Designing a minibinder against a bAvd-like domain-containing protein

The target is a bAvd-like domain-containing protein from Burkholderiales.

Target sequence: MARTQSIHAEAGMHRKLVLFATQLEGYLMHFPHCHKYTLTQAIRQAYVDVYNLVTECQKRYHKKTTLTQLDVRHEQLRMLINLAHELKLFDYSAGRKDNELPGEHRHLVLSRMVDELGRMIGGWLKSEILGPEPLNAVEA

Starting binder sequence: DDEEEILEEAAIEYSDLLDELWGEMEPVISSGDDDSRYYFSKKMYYKAIKFFKRFRRRRRRRRRQ

Computed backbone of the complex, before any changes:
Amino acid sequence: MARTQSIHAEAGMHRKLVLFATQLEGYLMHFPHCHKYTLTQAIRQAYVDVYNLVTECQKRYHKKTTLTQLDVRHEQLRMLINLAHELKLFDYSAGRKDNELPGEHRHLVLSRMVDELGRMIGGWLKSEILGPEPLNAVEA
Amino acid sequence: DDEEEILEEAAIEYSDLLDELWGEMEPVISSGDDDSRYYFSKKMYYKAIKFFKRFRRRRRRRRRQ
């Protein structure tokens, strides 16, 4: 049962990654050109790295090290998205800055998605640590 | 072309800044200390925002010339 739930969670993670990528790119395409080779590129690369690490984790038999790398890279992605919010970059839509404050909503949408991914990664890492260790008497 | 040169210079400088920050991040995450992680995140934001403020001023200066 725990093994079946872990496999289901892995399939759910891939779906969530695709949904996140779709939303992320929809917002990133409106960022001002002056950030193209710095922050925007860094966000895109961080996402690609997260996606590749998930794929690698799914193929490795011993995956604790790769899951730790995934956890770190996901945190880096979250920090870069929050930086974009601090720089007001989510305020741009259709190539121009809106009069309303839709950027807070766009950032909130991405933050919820990235936090959901983080909880799934954390659960996956916890399952990998606890599952393969025999006679684990440590509390929860 | 002057604008594109400035962006390419910034890309190299920003990549170097991120390499430094991410290198500092790894031991902080490995420690598992929530206070150290919070402090690091604040440090990263201050350094990145400062970088983009300097970059914005550099662009403005080049445009005037």
């Amino acid at each position: 049962m725990a093994r079946t739930q872990s496999i289901h969670a892995e399939a759910g993670m891939h779906r969530k990654l695709v949904l996140f990528a779709t939303q992320l790119e929809g917002y990133l395409m409106h960022f001002p050109h002056c950030h193209k080779y710095t922050l925007t590129q860094a966000i895109r690369q961080a996402y690609v790295d997260v996606y590749n690490l998930v794929t690698e984790c799914q193929k490795r038999y011993h995956k604790k090290t790769t899951l730790t790398q995934l956890d770190v890279r996901h945190e880096q992605l979250r920090m870069l998205i929050n930086l974009a919010h601090e720089l007001k970059l989510f305020d741009y839509s259709a190539g121009r800055k809106d009069n309303e404050l839709p950027g807070e909503h766009r950032h909130l949408v991405l933050s919820r998605m990235v936090d959901e991914l983080g909880r799934m990664i954390g659960g996956w890492l916890k399952s990998e640590i606890l599952g393969p260790e025999p006679l684990n008497a440590v509390e929860a | 072309d002057d604008e594109e040169e400035i962006l390419e210079e910034a890309a190299i400088e920003y990549s170097d800044l991120l390499d430094e920050l991410w290198g500092e991040m790894e031991p902080v995450i490995s420690s598992g200390d929530d206070d150290s992680r919070y402090y690091f995140s604040k440090k990263m934001y201050y350094k990145a925002i400062k970088f983009f403020k300097r970059f914005r001023r550099r662009r403005r200066r080049r445009r005037r010339q």

Every structure and outcome here is a model's prediction, not an experimental measurement.

Step 1. Problem: Is it correct to say that a binder with Ala10→Lys and Phe40→Leu is predicted to outperform the starting design? Solution: Incorrect; it is predicted to do far worse, so the start remains the current lead. In the binder's first helix, Ala10 grazes target Thr38; in its second, Phe40 rests on target Met79. The variant cannot be placed reliably, and either the added charge or the lost ring could be responsible.

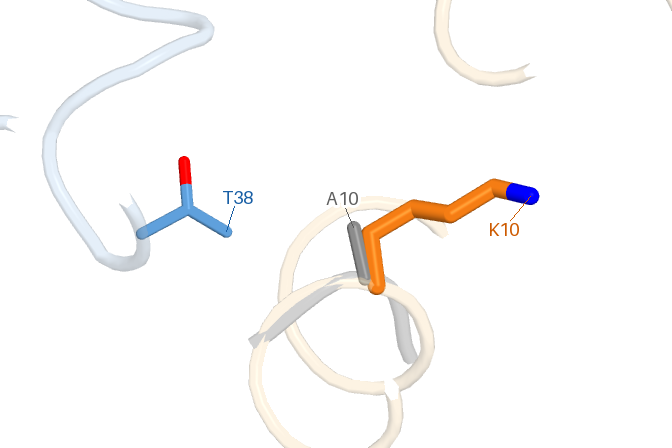
Ala10→Lys near target Thr38, with the old side chain gray, the new one orange and target residues blue. Only one of the repeated predictions is pictured each time, with dashes for its possible hydrogen bonds; a bond that most other predictions lack is treated as absent in the text.

Step 2. Problem: Claim: the Trp22→Arg variant is a better predicted binder than the current lead. Agree or disagree? Solution: Disagree; it is predicted to bind far worse. Trp22, in the first helix, lies against target Gln76 and Leu80, and with arginine no dependable binding arrangement emerges. A flexible, charged chain is probably a poor substitute for a broad ring beside leucine.

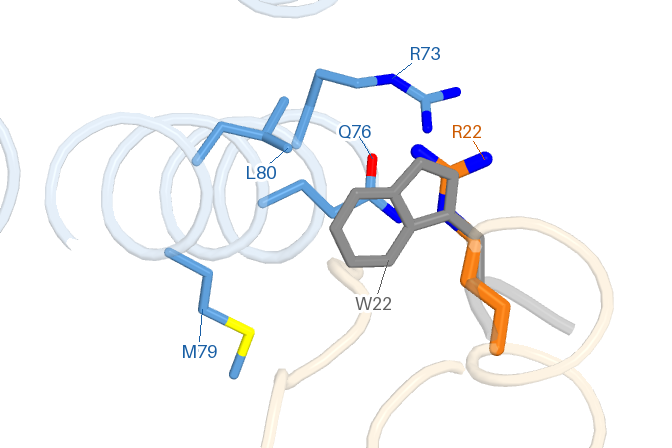
Trp22→Arg laid onto the earlier design's pose, near target Gln76, Met79 and Leu80.

Step 3. Problem: Could Ile29→Val weaken the interaction with the target? Solution: Unlikely; it should stay similar, and the lead is unchanged. The shorter valine gives up this first-helix position's contact with target Val72. Binder Met25 also leaves target Met79, but new contacts may compensate: binder Tyr14, Trp22 and Arg37 reach target Leu39, Met79 and Asp71, respectively.

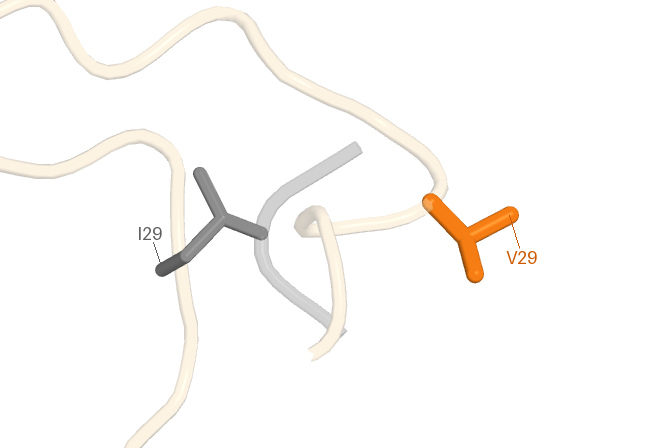
Ile29→Val with the old binder laid onto the new pose and no target residue close enough to draw.

Step 4. Problem: Would Ile49→His make the binder better? Solution: Probably not; it looks far worse in the prediction. Ile49, in the second helix, only brushes target Leu83, Glu86 and Leu87, yet the histidine variant has no trustworthy placement. A polar ring may sit badly beside these leucines, though such light contacts hardly explain so large a drop.

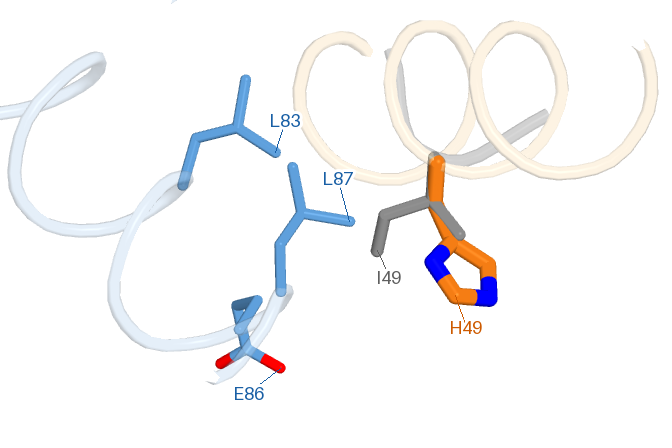
Ile49→His laid onto the earlier design's pose, beside target Leu83, Glu86 and Leu87.

Step 5. Problem: Is the Leu7→Val variant predicted to be the better binder here? Solution: No, it is predicted to be far worse. Leu7, early in the first helix, nestles against target Cys34 and Tyr37, whereas valine just skims Tyr37. Binder Glu4 also loses its hydrogen bond to that tyrosine, although binder Tyr14 gains target Leu39. Valine appears too short to secure this end of the helix.

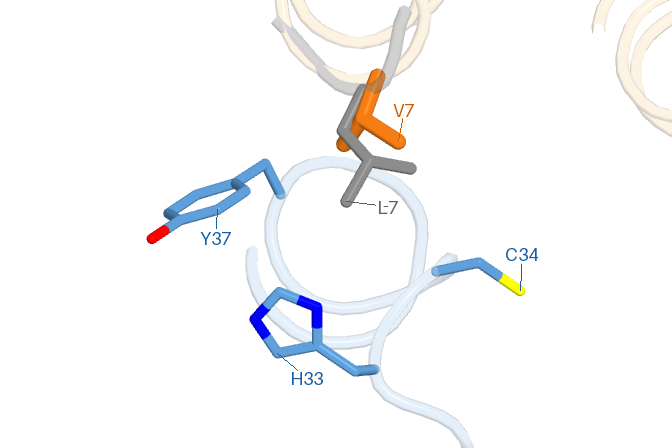
Leu7→Val beside target His33, Cys34 and Tyr37.

Step 6. Problem: Is it correct to say that Tyr45→Asp is predicted to outperform the current lead? Solution: Incorrect; predicted performance is on par, and the lead stays. Tyr45, in the second helix, touches target Met79, Asn82 and Leu83 and hydrogen-bonds to Asn82. Aspartate gives this up and puts a negative charge near target Glu86. Binder Met44 picks up target Leu83, while binder Arg59 leaves target Cys34. The contacts do not readily explain the tolerance.

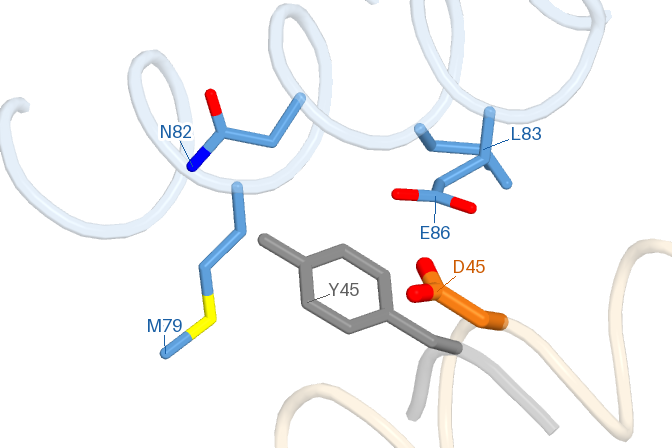
Tyr45→Asp among target Met79, Asn82, Leu83 and Glu86.

Step 7. Problem: Claim: the Phe40→Tyr variant is a better predicted binder than the current lead. Agree or disagree? Solution: Disagree; it is predicted to bind worse. Both rings rest on target Met79, and the variant even adds contacts from the binder's first helix to target Leu39, Val72 and Glu75. The contacts leave the decline unexplained, though the added hydroxyl may be unwelcome in a nonpolar spot.

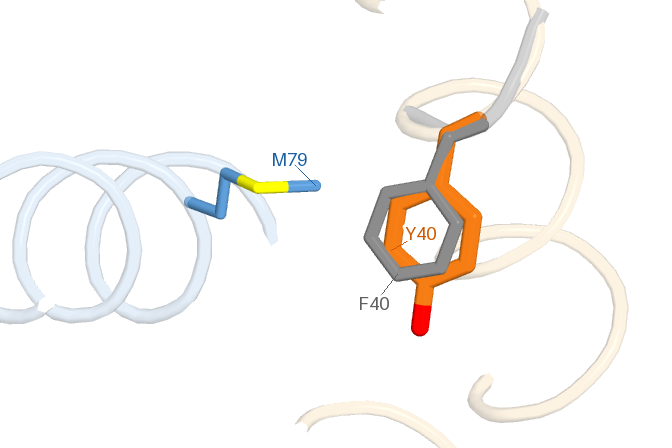
Phe40→Tyr next to target Met79.

Step 8. Problem: Could Tyr45→Leu weaken the interaction with the target? Solution: Unlikely; it should stay similar, so the lead keeps its tyrosine. Leucine retains the contact with target Leu83 and adds Glu86, but loses Met79 and Asn82, hydrogen bond included. Together with the aspartate result, this suggests that the bond contributes little.

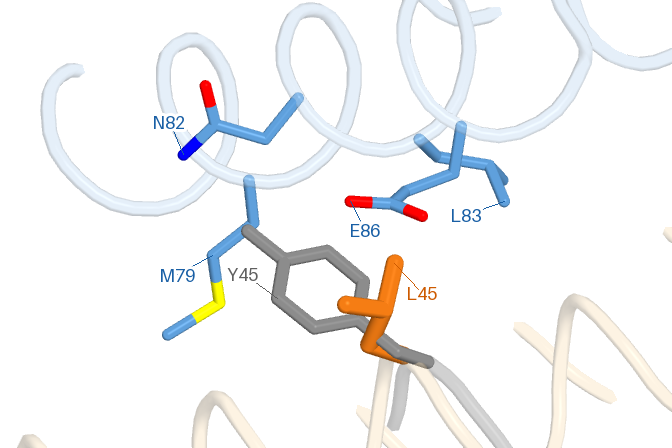
Tyr45→Leu among target Met79, Asn82, Leu83 and Glu86.

Step 9. Problem: Would Ser30→Leu make the binder better? Solution: Probably, yes; it is predicted to bind better and becomes the current lead. Ser30, late in the first helix, makes no lasting contact, whereas leucine reaches target Thr68. Binder Arg37 also forms a salt bridge with target Glu75, and binder Glu8 meets target Tyr37. The longer nonpolar chain plausibly extends the interface by covering threonine's methyl group.

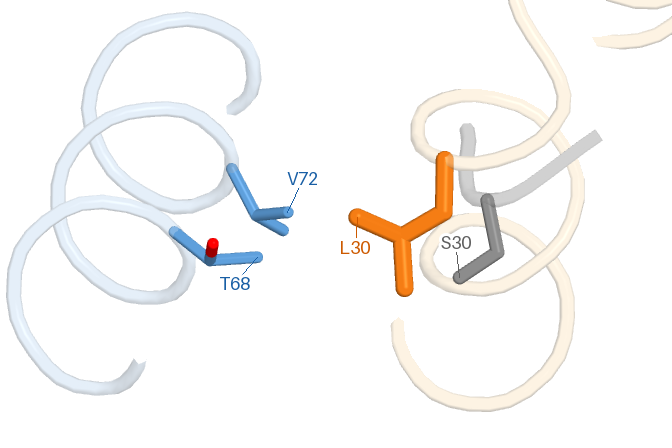
Ser30→Leu near target Thr68 and Val72.

Step 10. Problem: Is the variant with Leu7→Ile and Ile49→Lys predicted to be the better binder here? Solution: No, it is predicted to be far worse. In the current lead, Leu7 touches target His33, Cys34 and Tyr37; isoleucine keeps only Tyr37, which binder Glu4 and Glu8 both release. Lys49 loses the faint contacts with target Leu83 and Leu87. Both positions have already proved sensitive, so neither replacement can be singled out.

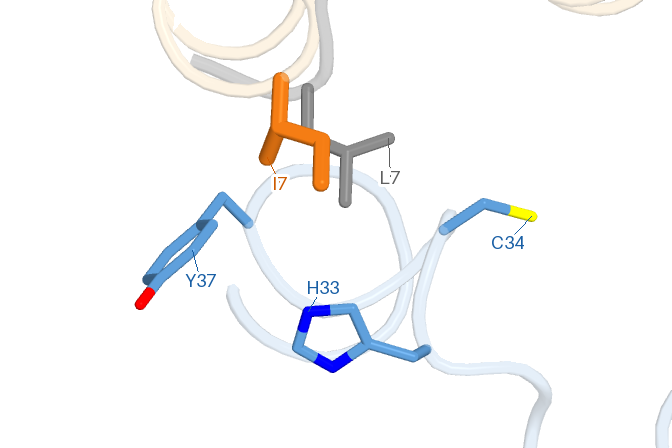
Leu7→Ile beside target His33, Cys34 and Tyr37.

Step 11. Problem: Is it correct to say that Leu7→Tyr is predicted to outperform the current lead? Solution: Incorrect; it is predicted to underperform. Tyrosine preserves leucine's contacts with target His33, Cys34 and Tyr37, but binder Glu4 loses its hydrogen bonds to His33 and Tyr37. Every replacement tried at position 7 has broken the bond to Tyr37, which suggests that leucine's shape helps seat this end of the helix.

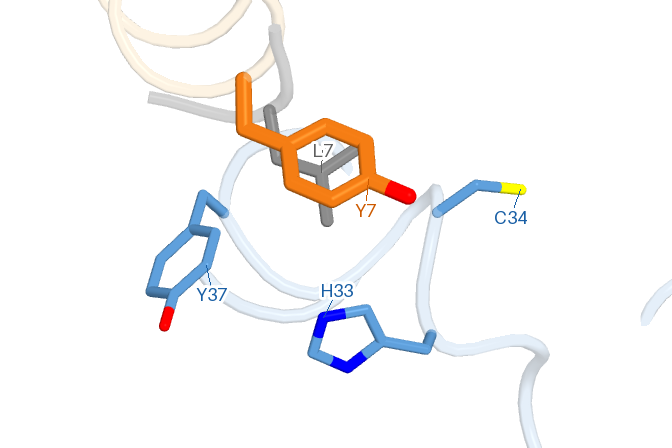
Leu7→Tyr beside target His33, Cys34 and Tyr37.

Step 12. Problem: Claim: with Leu30 now present, Trp22→Arg gives a better predicted binder than the current lead. Agree or disagree? Solution: Disagree; it is again predicted to bind far worse. Without tryptophan against target Gln76 and Leu80, the binder's placement becomes uncertain. Leu30 apparently cannot offset trading that ring for a charge.

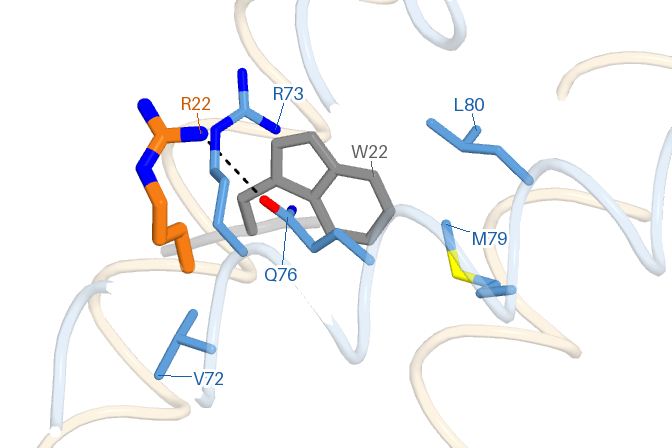
Trp22→Arg near target Val72, Arg73, Gln76, Met79 and Leu80.

Step 13. Problem: Could Glu8→Leu together with Leu18→Val weaken the interaction with the target? Solution: Yes, it likely weakens it greatly. Both sit in the first helix. Position 8 touches target Tyr37 before and after, while shortening Leu18 removes its contact with target Leu80. That lost nonpolar contact is a plausible cause, but neither replacement is tested alone.

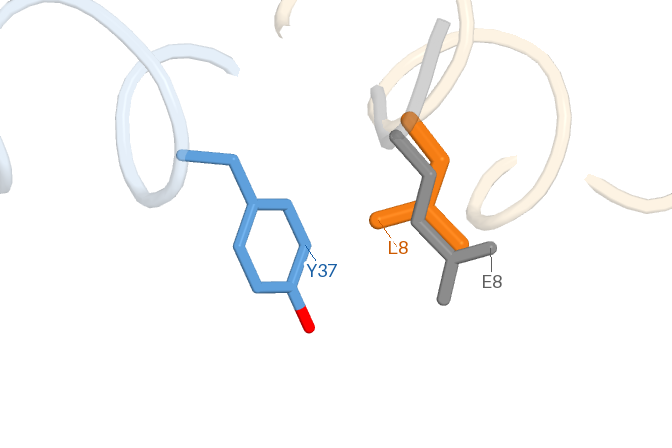
Glu8→Leu next to target Tyr37.

Step 14. Problem: Would Met44→Ala make the binder better? Solution: Probably not; it looks unchanged in the prediction, and the lead stands. Met44, in the second helix, leans on target Met79, which alanine scarcely reaches. Meanwhile binder Ile49 settles onto target Leu83. Methionine's contribution seems modest or easily made up.

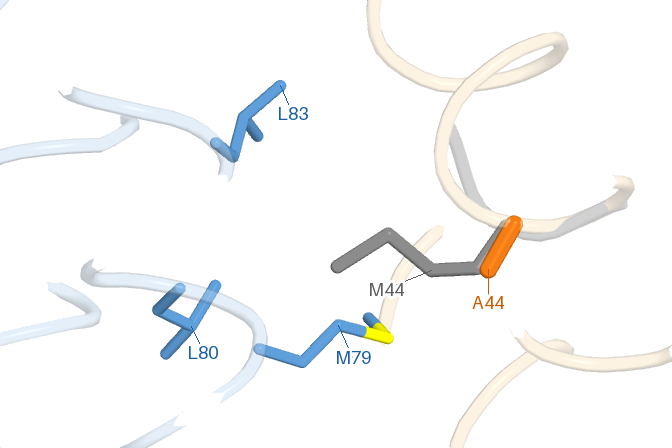
Met44→Ala facing target Met79, Leu80 and Leu83.

Step 15. Problem: Is the variant with Leu30→Lys and Arg37→Met predicted to be the better binder here? Solution: No, it is predicted to be far worse, with no convincing fit to the target. It puts a charge where Leu30 meets target Thr68 and removes the second-helix charge that pairs with target Glu75. Either change could do the damage.

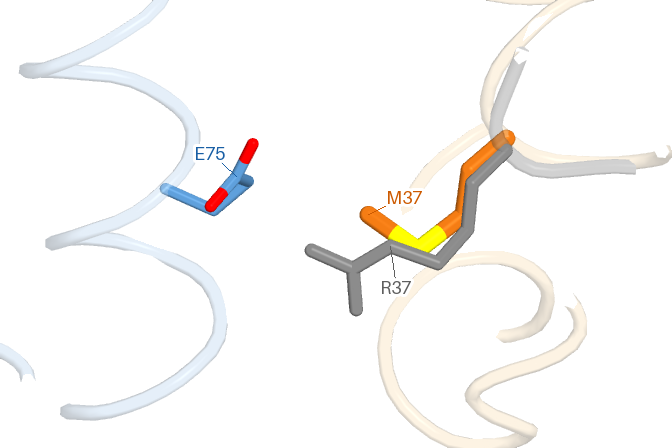
Arg37→Met laid onto the earlier design's pose, near target Glu75.

Step 16. Problem: Is it correct to say that Leu21→Phe with Met44→Phe is predicted to outperform the current lead? Solution: Correct; it is predicted to do better, and both replacements enter the lead. Position 21, in the first helix, has no persistent target contact before or after. Phe44 spans target Met79 and Leu83, where methionine touched only Met79. Binder Trp22 gains target Met79, Met25 trades it for target Val72, and Glu26 also reaches Val72, while Glu4 and Glu8 stop resting on target Tyr37. The ring at 44 may cover the nonpolar patch better, but Phe21 could help from within the binder, so the credit belongs to the pair.

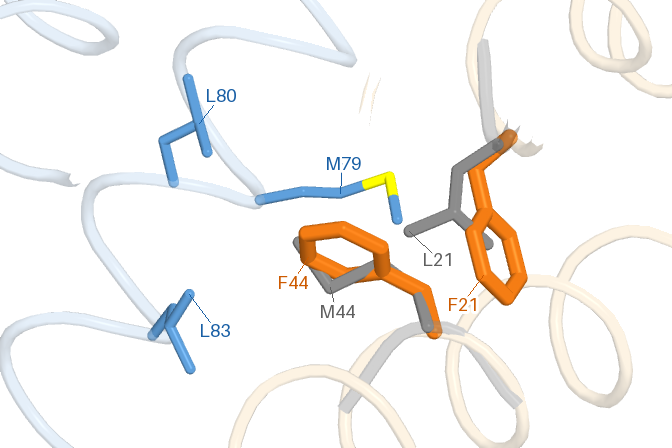
Met44→Phe and Leu21→Phe, with target Met79, Leu80 and Leu83.

Step 17. Problem: Claim: the variant with Ser41→Arg and Tyr45→Leu is a better predicted binder than the current lead. Agree or disagree? Solution: Disagree; it is predicted to be about equal and is not kept. Ser41, in the second helix, grazes target Met79. Arginine lies along that residue and bridges to target Glu75, but it approaches the like-charged target Arg78, and binder Arg37 loses its own bridge. Leu45 touches target Leu83 and Glu86, giving up tyrosine's hydrogen bonds to Asn82 and the Met79 backbone. Gains and losses may cancel.

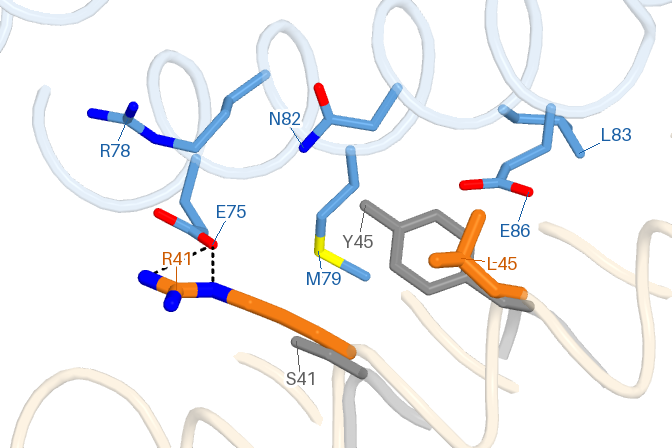
Tyr45→Leu and Ser41→Arg near target Glu75, Arg78, Met79, Asn82, Leu83 and Glu86.

Step 18. Problem: Could Leu30→Phe weaken the interaction with the target? Solution: Yes, it likely weakens it severely. Leucine sits against target Thr68, while the phenylalanine variant finds no reliable binding position. Being nonpolar is apparently not enough here, and the rigid ring may be too bulky.

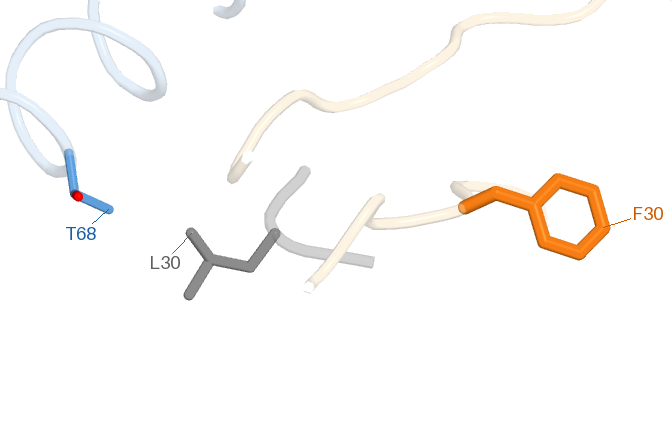
Leu30→Phe laid onto the earlier design's pose, beside target Thr68.

Step 19. Problem: Would Ser41→Arg with Ala48→Gly make the binder better? Solution: Probably not; it looks unchanged in the prediction, so the lead holds. Arg41 again contacts target Met79 and takes over the Glu75 salt bridge from binder Arg37, which probably gains little. Glycine, further along the second helix, loses most of alanine's contact with target Leu83. Binder Phe44 gains target Leu80, while binder Trp22 and Ile29 leave target Met79 and Glu75, respectively.

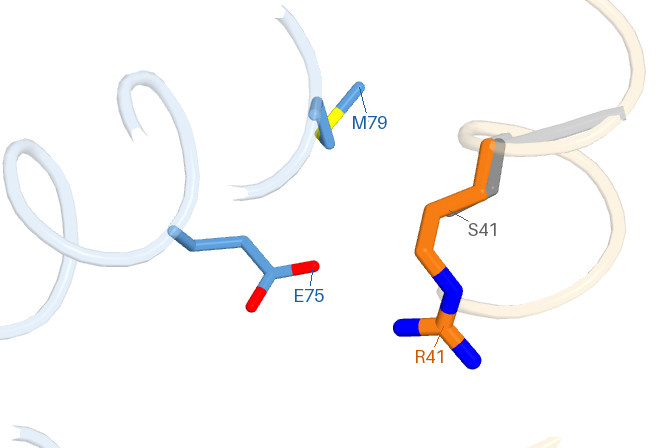
Ser41→Arg near target Glu75 and Met79.

The best design overall is the lead from step 16, carrying Ser30→Leu, Leu21→Phe and Met44→Phe. It is predicted to bind far better than the starting design, and its interface is modelled with confidence.

Final binder sequence: DDEEEILEEAAIEYSDLLDEFWGEMEPVILSGDDDSRYYFSKKFYYKAIKFFKRFRRRRRRRRRQ

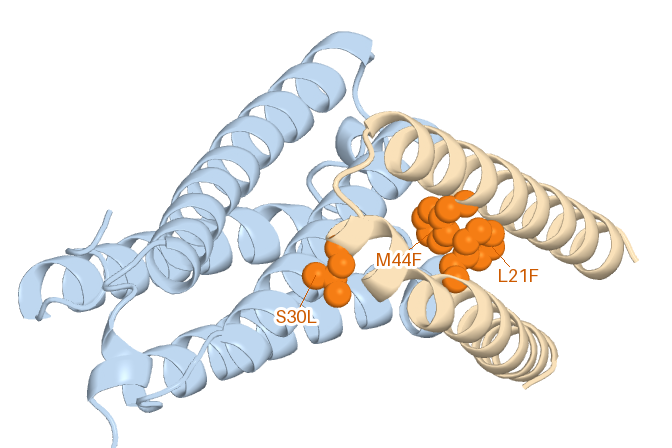
The whole final complex, with the target pale blue, the binder pale orange and the side chains that differ from the start as orange spheres.

For this target, the predictions favor two helices presenting well-fitted, largely nonpolar side chains. The target's Met79, Leu80 and Leu83 patch is covered by binder Trp22, Phe40 and Phe44, the last favored together with Phe21. Leucine is preferred at binder position 7, against target His33, Cys34 and Tyr37, and at position 30, against target Thr68. Ile49 is worth keeping, as probably are Leu18 and an arginine within reach of target Glu75. Binder Tyr14, Phe52 and Phe55 add aromatic contacts around target Cys34, His35, Thr38 and Leu87, though their importance is untested.

The predictions are forgiving of valine at binder position 29, alanine at 44, and aspartate or leucine at 45, but none improves the design. They argue against arginine at 22, valine or tyrosine at 7, phenylalanine at 30, tyrosine at 40 and histidine at 49. At these positions, the modelled interface favors a particular size, shape and polarity, and extra contacts alone do not ensure a better result.